User: The target is a DUF3024 domain-containing protein from Xanthomonadaceae, and this may be only one domain of it. The binder is a nanobody, and both chains are numbered sequentially.
Target: MIDSEELHATLRKALEDTSQVFTGHVQDADAYIAQGKDHLLAHVLDPPVLAVAVPNDHARSCKVTIDRLEGYALANSESYWLLYCPEDRLFWLAWGSDPLNLSLSGFSGTDALEVWLC
Starting nanobody: QVQLVESGGGLVQAGGSLRLSCAASGRTYSLRYMGWFRQAPGKEREFVAAIHVRIGYTYYADSVKGRFTISRDNAKNTVYLQMNSLKPEDTAVYYCAAATPEDKNFTGPDSIAYWGQGTQVTVSS
What does the binding site look like?

Reply: It combines three surfaces of the target: a loop around F22, H25, V26 and Q27; the helix that follows, from A31 to H39; and the chain's end, W116 to C118, with Y80 and W95 on nearby strands. Much of it is greasy or aromatic, with polar atoms between. At the start, CDR2 covers the helix, CDR1 reaches H25, W95 and C118, and CDR3 touches F22, F107 and C118. All of this is computed: a structure prediction model supplies the poses and its interface score settles each verdict, with no laboratory assay behind either.

User: The first candidate makes two swaps, R32P in CDR1 and F106L in CDR3. What happens?

Reply: In the starting design, R32 lies against the target's C118, while F106 only grazes H25. Together the swaps are expected to enhance affinity, so both enter the reference. P32 stays against C118, L106 now sits firmly on H25, and the binder's Y33 adds a hydrogen bond to Y32. The fuller contact at H25 may be the reason, though the pair can't be separated.

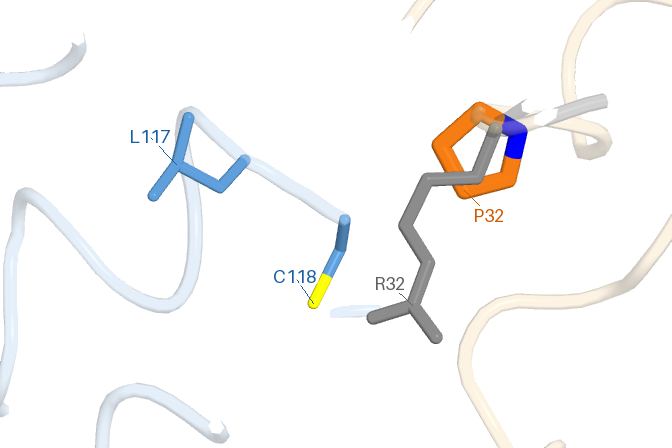
Close-up of R32P near the target's L117 and C118, with the old side chain in gray, the new one in orange and the target's residues in blue. Throughout, dashed lines are the polar contacts of just the one model drawn; the text counts only contacts that most of the models share.

User: Next come Y33L in CDR1 and Y57R in CDR2. What do those tyrosines do?

Reply: Y33 hydrogen-bonds to H25 and Y32 and leans on H25. Y57 nestles among V26, Y32 and Q35. This candidate is expected to reduce affinity strongly, and the reference stands. The model can't place either new side chain reliably, so there are no new contacts to read. Leucine can't hydrogen-bond through its side chain, and arginine brings charge to a largely greasy patch; either could contribute.

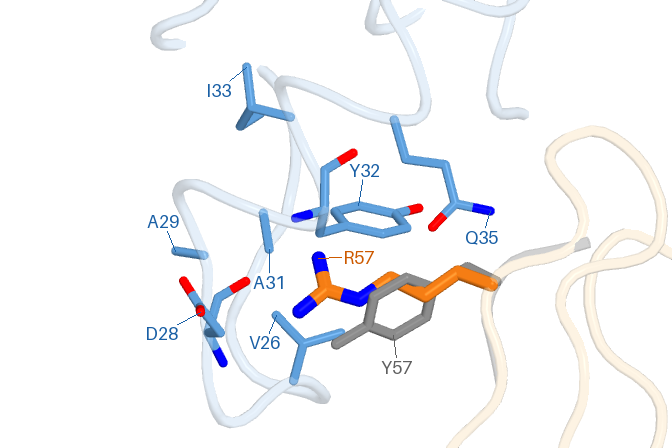
Close-up of Y57R, laid onto the earlier design's pose, with V26, A31, Y32 and Q35 among the target residues drawn.

User: What if position 57 becomes acidic, Y57D, alongside P101L in CDR3?

Reply: Y57 has the same neighbors as before, and P101 rests on F107 and C118. A large drop results: the pair is expected to reduce affinity severely and is not kept. Again the predicted placement is too uncertain to interpret. A charged, much smaller side chain probably suits the V26 and Y32 surface poorly, but P101L may share the blame.

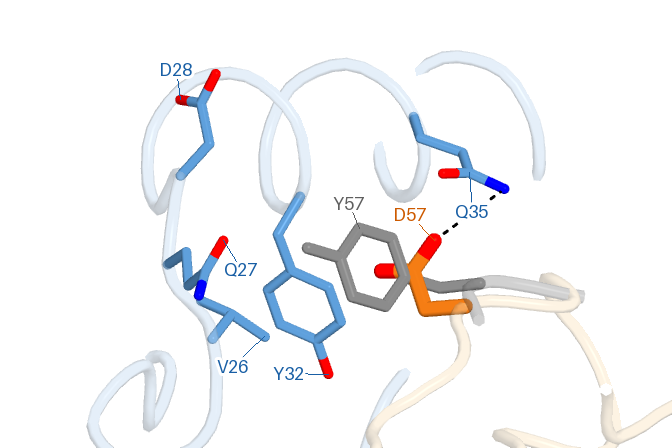
Close-up of Y57D with the target's V26, Q27, D28, Y32 and Q35.

User: And Y59V in CDR2 with P101G in CDR3?

Reply: Y59 lies against Q27, and P101 covers F107 and C118. Affinity is expected to be reduced, plainly though less drastically than in the previous candidate, so the reference is unchanged. V59 just brushes H25, and G101 has only a marginal contact with C118. Both replacements are smaller, and the lost contact area is a likely cause.

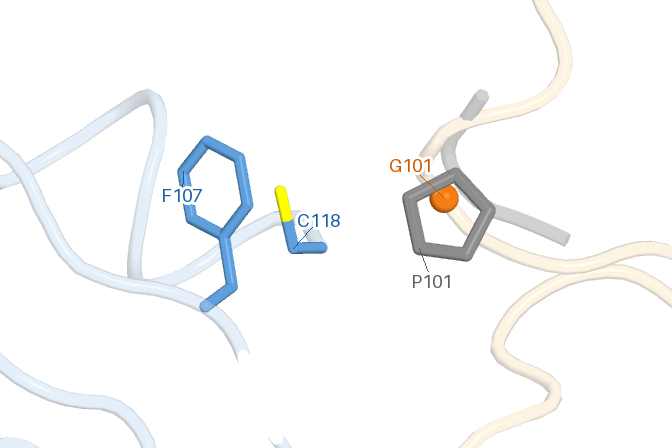
Close-up of P101G beside the target's F107 and C118.

User: The next candidate has Y29Q in CDR1 and Y57R in CDR2. What is at stake?

Reply: Y29 hydrogen-bonds to N56 and stacks its bulk against Y80 and W95, while Y57 still contacts V26, Y32 and Q35. The combination is expected to reduce affinity by a wide margin and is dropped. No trustworthy pose emerges. Both swaps remove an aromatic ring from an aromatic or greasy neighborhood, which may be the problem, but their shares are unknown.

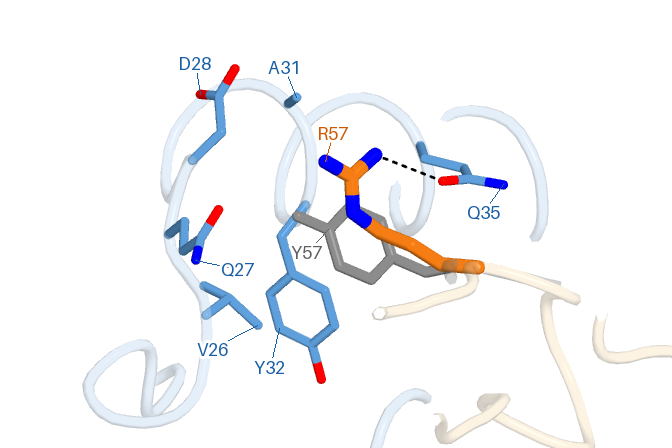
Close-up of Y57R with the target's V26, Q27, D28, A31, Y32 and Q35.

User: Now two neighbors in CDR2, G56L and Y57F?

Reply: G56 hardly meets Q35; Y57 holds its usual place against V26, Y32 and Q35. Here the swaps are expected to enhance affinity, and both join the reference. F57 keeps those three contacts and adds A31, while L56 is still marginal at Q35. Y59 now reaches H25 and V26, and Y29 gains a backbone hydrogen bond to Y80. Perhaps F57 helps by keeping the ring and shedding a polar hydroxyl, though L56 could matter too.

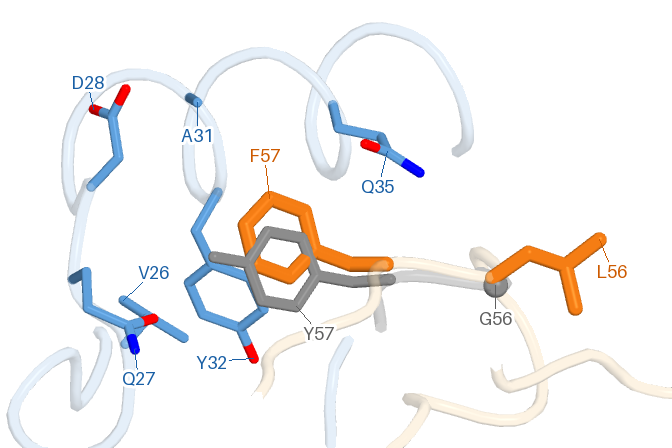
Close-up of Y57F and G56L with the target's V26, Q27, D28, A31, Y32 and Q35.

User: How about Y29F in CDR1 with H52R in CDR2?

Reply: Y29 bonds to N56 and lies on Y80 and W95. H52 touches L117 and hydrogen-bonds to its backbone. This candidate is expected to reduce affinity greatly, leaving the reference as it was. The model offers no dependable placement for either residue. Phenylalanine has no hydroxyl for the N56 bond, a plausible loss; the part played by the larger, charged arginine is unclear.

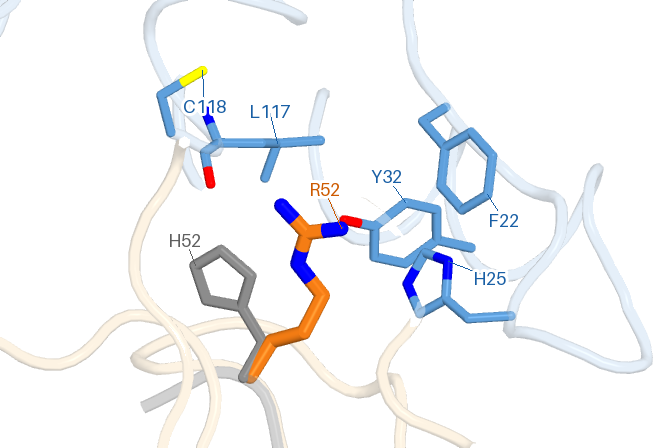
Close-up of H52R, laid onto the earlier design's pose, with the target's F22, H25, Y32, L117 and C118.

User: Consider Y59Q in CDR2 plus L106Y in CDR3.

Reply: Y59 sits on H25 and V26, and L106 also covers H25. The pair is expected to leave affinity essentially unchanged, so it is not carried forward. Q59 hydrogen-bonds to the backbone of H25 and Q27 and still touches V26; Y106 stays on H25. New polar bonds may simply offset the lost ring contact.

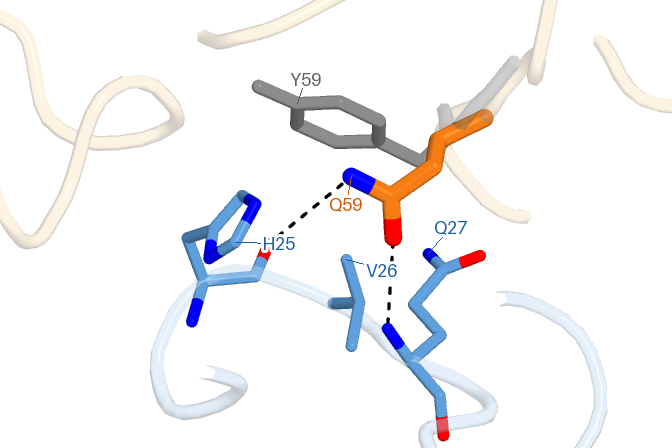
Close-up of Y59Q with the target's H25, V26 and Q27.

User: The next candidate pairs Y33E in CDR1 with K104F in CDR3. What do the old residues contribute?

Reply: Y33 bonds to H25 and Y32 and rests on H25, while K104 lies along F22. These swaps are expected to enhance affinity, and both are carried forward. E33 keeps its bond and contact at H25 but gives up Y32. F104 itself makes only a slight contact with H25; nearby, E102 takes over at F22, and P101 shifts from C118 to H25. An acid beside a histidine, which can carry positive charge, is one possible reason.

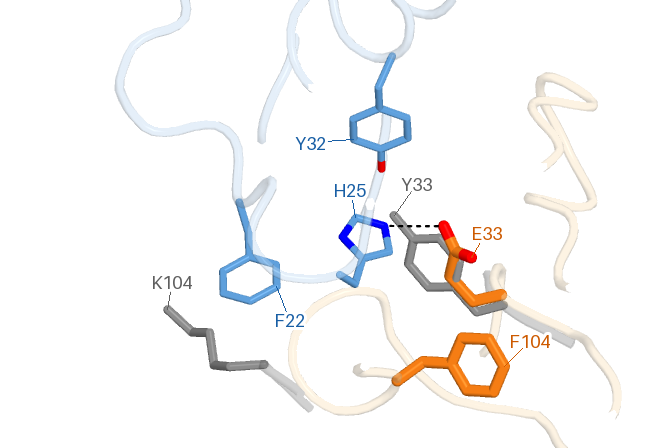
Close-up of Y33E and K104F with the target's F22, H25 and Y32.

User: Back in CDR2, what do L56M and F57L do?

Reply: L56 makes only a passing contact with Q35, whereas F57 covers V26, A31, Y32 and Q35. Affinity is expected to be reduced sharply, so the reference keeps L56 and F57. L57 holds Y32 and Q35 but loses V26 and A31, and M56 finds no lasting partner. Y29's bond to N56 and I55's backbone bond to Q35 also disappear. Leucine's lack of an aromatic ring probably matters, with M56 a possible accomplice.

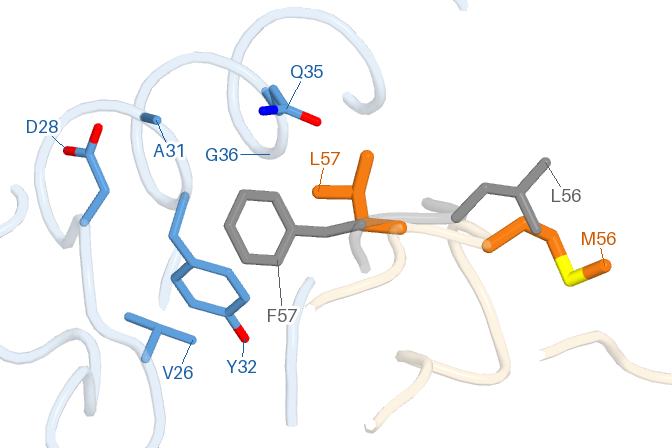
Close-up of F57L and L56M with V26, A31, Y32 and Q35 among the target residues drawn.

User: What about R54H in CDR2 and L106F in CDR3?

Reply: R54's side chain hydrogen-bonds to the backbone of W116 and C118 and lies on Y80; its own backbone bonds to H39. L106 covers H25 and Q27. A large reduction in affinity is expected, and neither swap is kept. H54 retains Y80 and the H39 bond but loses both side-chain bonds to the target's end. F106 scarcely meets H25. The shorter histidine may not replace arginine's bonds, though F106 clouds the picture.

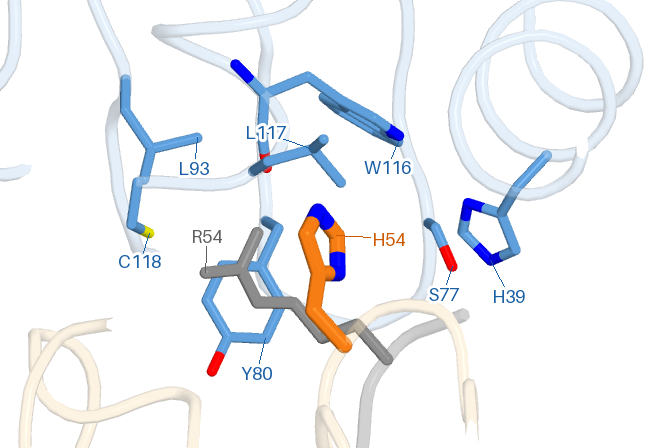
Close-up of R54H with H39, Y80, W116 and C118 among the target residues drawn.

User: Then L56V and Y59R, both in CDR2?

Reply: L56 has its slight contact with Q35, and Y59 rests on H25 and V26. The two are expected to reduce affinity heavily; the reference doesn't move. V56 gains a backbone bond to Q35, and R59 bonds to the backbone of H25, yet V26 is lost and E33 lets go of H25 entirely. The added positive charge may disturb the E33 and H25 pairing, but L56V can't be excluded.

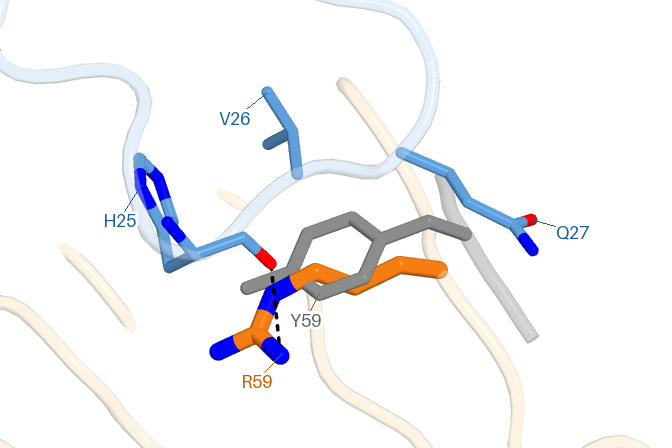
Close-up of Y59R with the target's H25, V26 and Q27.

User: And R54I with I55V, also in CDR2?

Reply: R54 has the bonds already described, and I55 fills a space among Y32, Q35, H39 and L117, with a backbone bond to Q35. This candidate is expected to reduce affinity severely and is set aside. I54 gains contact with W116 but loses the side-chain bonds to W116 and C118. V55 keeps H39 and L117 while giving up its contacts with the side of Y32 and Q35. Isoleucine at 54 can't form side-chain hydrogen bonds, a likely cost, and the smaller V55 may add to it.

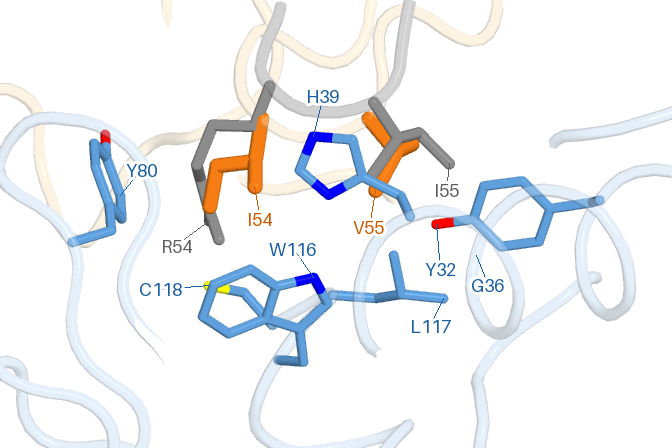
Close-up of I55V and R54I with Y32, H39, W116, L117 and C118 among the target residues drawn.

User: What if I55 grows instead, I55Y, with L56S beside it?

Reply: I55 has the same four neighbors, and L56 touches Q35 only lightly. Affinity is expected to be cut strongly, so both original residues remain. The pose is too unsure to show new contacts. Tyrosine may be too large or too polar for the space I55 occupies; the effect of S56 is unresolved.

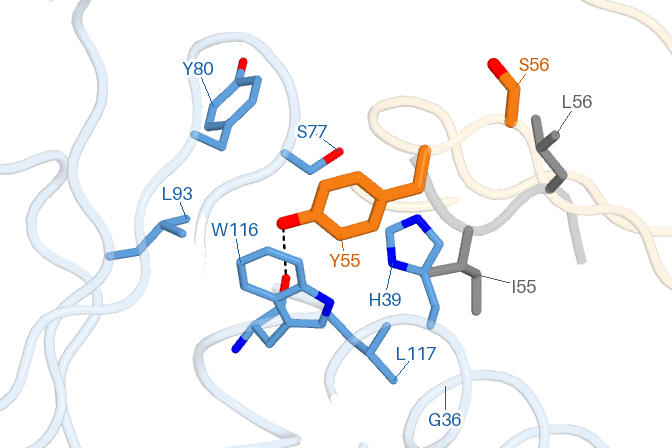
Close-up of I55Y and L56S with G36, H39, W116 and L117 among the target residues drawn.

User: Next, P32L in CDR1 and P101A in CDR3?

Reply: P32 lies against C118, and P101 against H25. The outcome is a steep fall: the pair is expected to reduce affinity greatly and is rejected. L32 still meets C118, but A101 leaves H25 for F107. Y29 loses its N56 bond, and E33 no longer rests on H25. The smaller A101 may weaken the H25 side, although these contacts don't fully explain so large a drop.

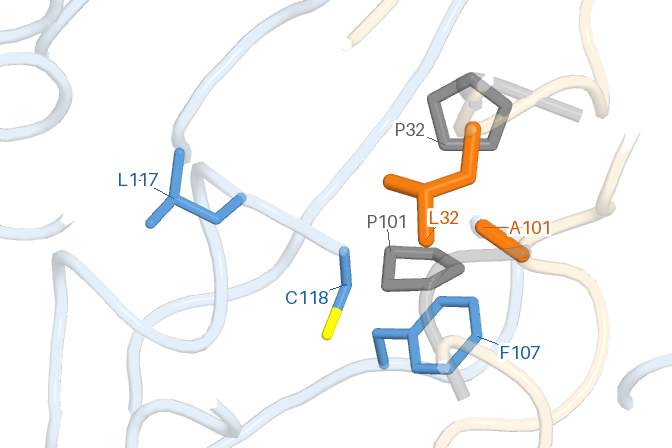
Close-up of P101A and P32L, with the old binder laid onto the new pose, near the target's F107, L117 and C118.

User: And Y29F in CDR1 with F57V in CDR2?

Reply: Y29 bonds to N56 and covers Y80 and W95; F57 spans V26, A31, Y32 and Q35. Together the swaps are expected to reduce affinity strongly, and the reference is retained. F29 only skims N56, and V57 keeps Q35 alone. H52 and I55 lose contacts too. The missing hydroxyl at 29 and missing ring at 57 are both plausible causes.

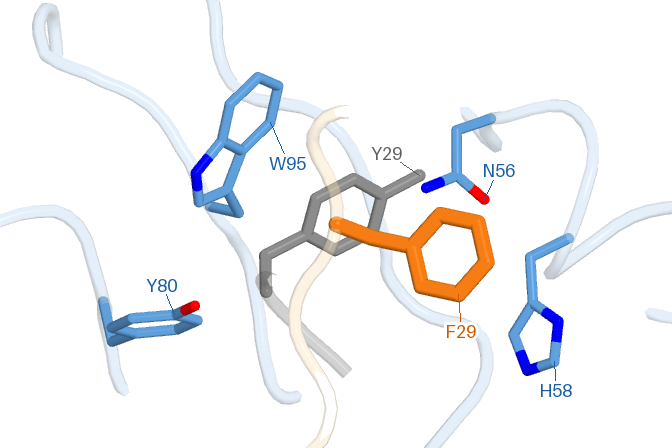
Close-up of Y29F with the target's N56, H58, Y80 and W95.

User: Which design is best overall?

Reply: It is the reference carrying R32P, Y33E, G56L, Y57F, K104F and F106L, expected to enhance affinity greatly over the start.
Best design: QVQLVESGGGLVQAGGSLRLSCAASGRTYSLPEMGWFRQAPGKEREFVAAIHVRILFTYYADSVKGRFTISRDNAKNTVYLQMNSLKPEDTAVYYCAAATPEDFNLTGPDSIAYWGQGTQVTVSS

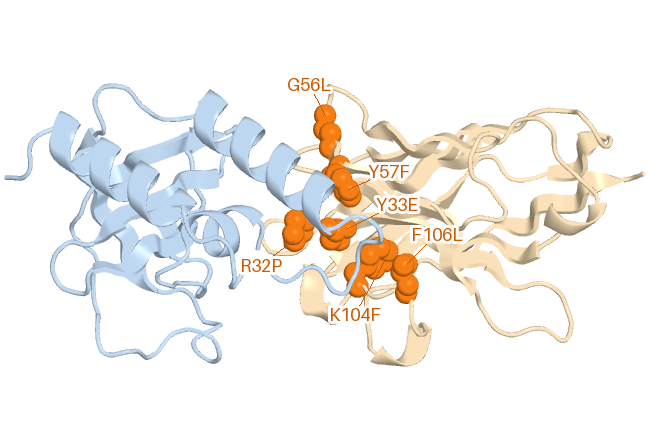
The whole final complex, with the target in pale blue, the binder in pale orange and the side chains that differ from the start as orange spheres.

User: So what does this target want from a binder?

Reply: The predictions favor an aromatic, uncharged residue at 57, against V26, A31, Y32 and Q35. Y and F serve there, while candidates with R, D, L or V all fall sharply, though always with a second swap present. Beside it, I55 seems to need its medium, greasy shape: candidates with V or Y both lose. Position 56 is less clear, since L touches little, yet every candidate replacing it does poorly.

At the target's end, R54 is favored for its side-chain bonds to the backbone of W116 and C118, and H52 for its bond at L117. Y29 appears to need both ring and hydroxyl, for Y80, W95 and N56. Around H25, E33 works well, Y59 tolerates Q but not, it seems, V or R, and L106 looks safer than F. P32 and P101 are best left alone.

The main things to avoid are charge at 57, lost hydrogen bonds at 54 and shrinking the side chains that cover the helix. Because every candidate pairs two swaps, these are leanings from predictions, not isolated effects, and whether any design truly binds is unknown.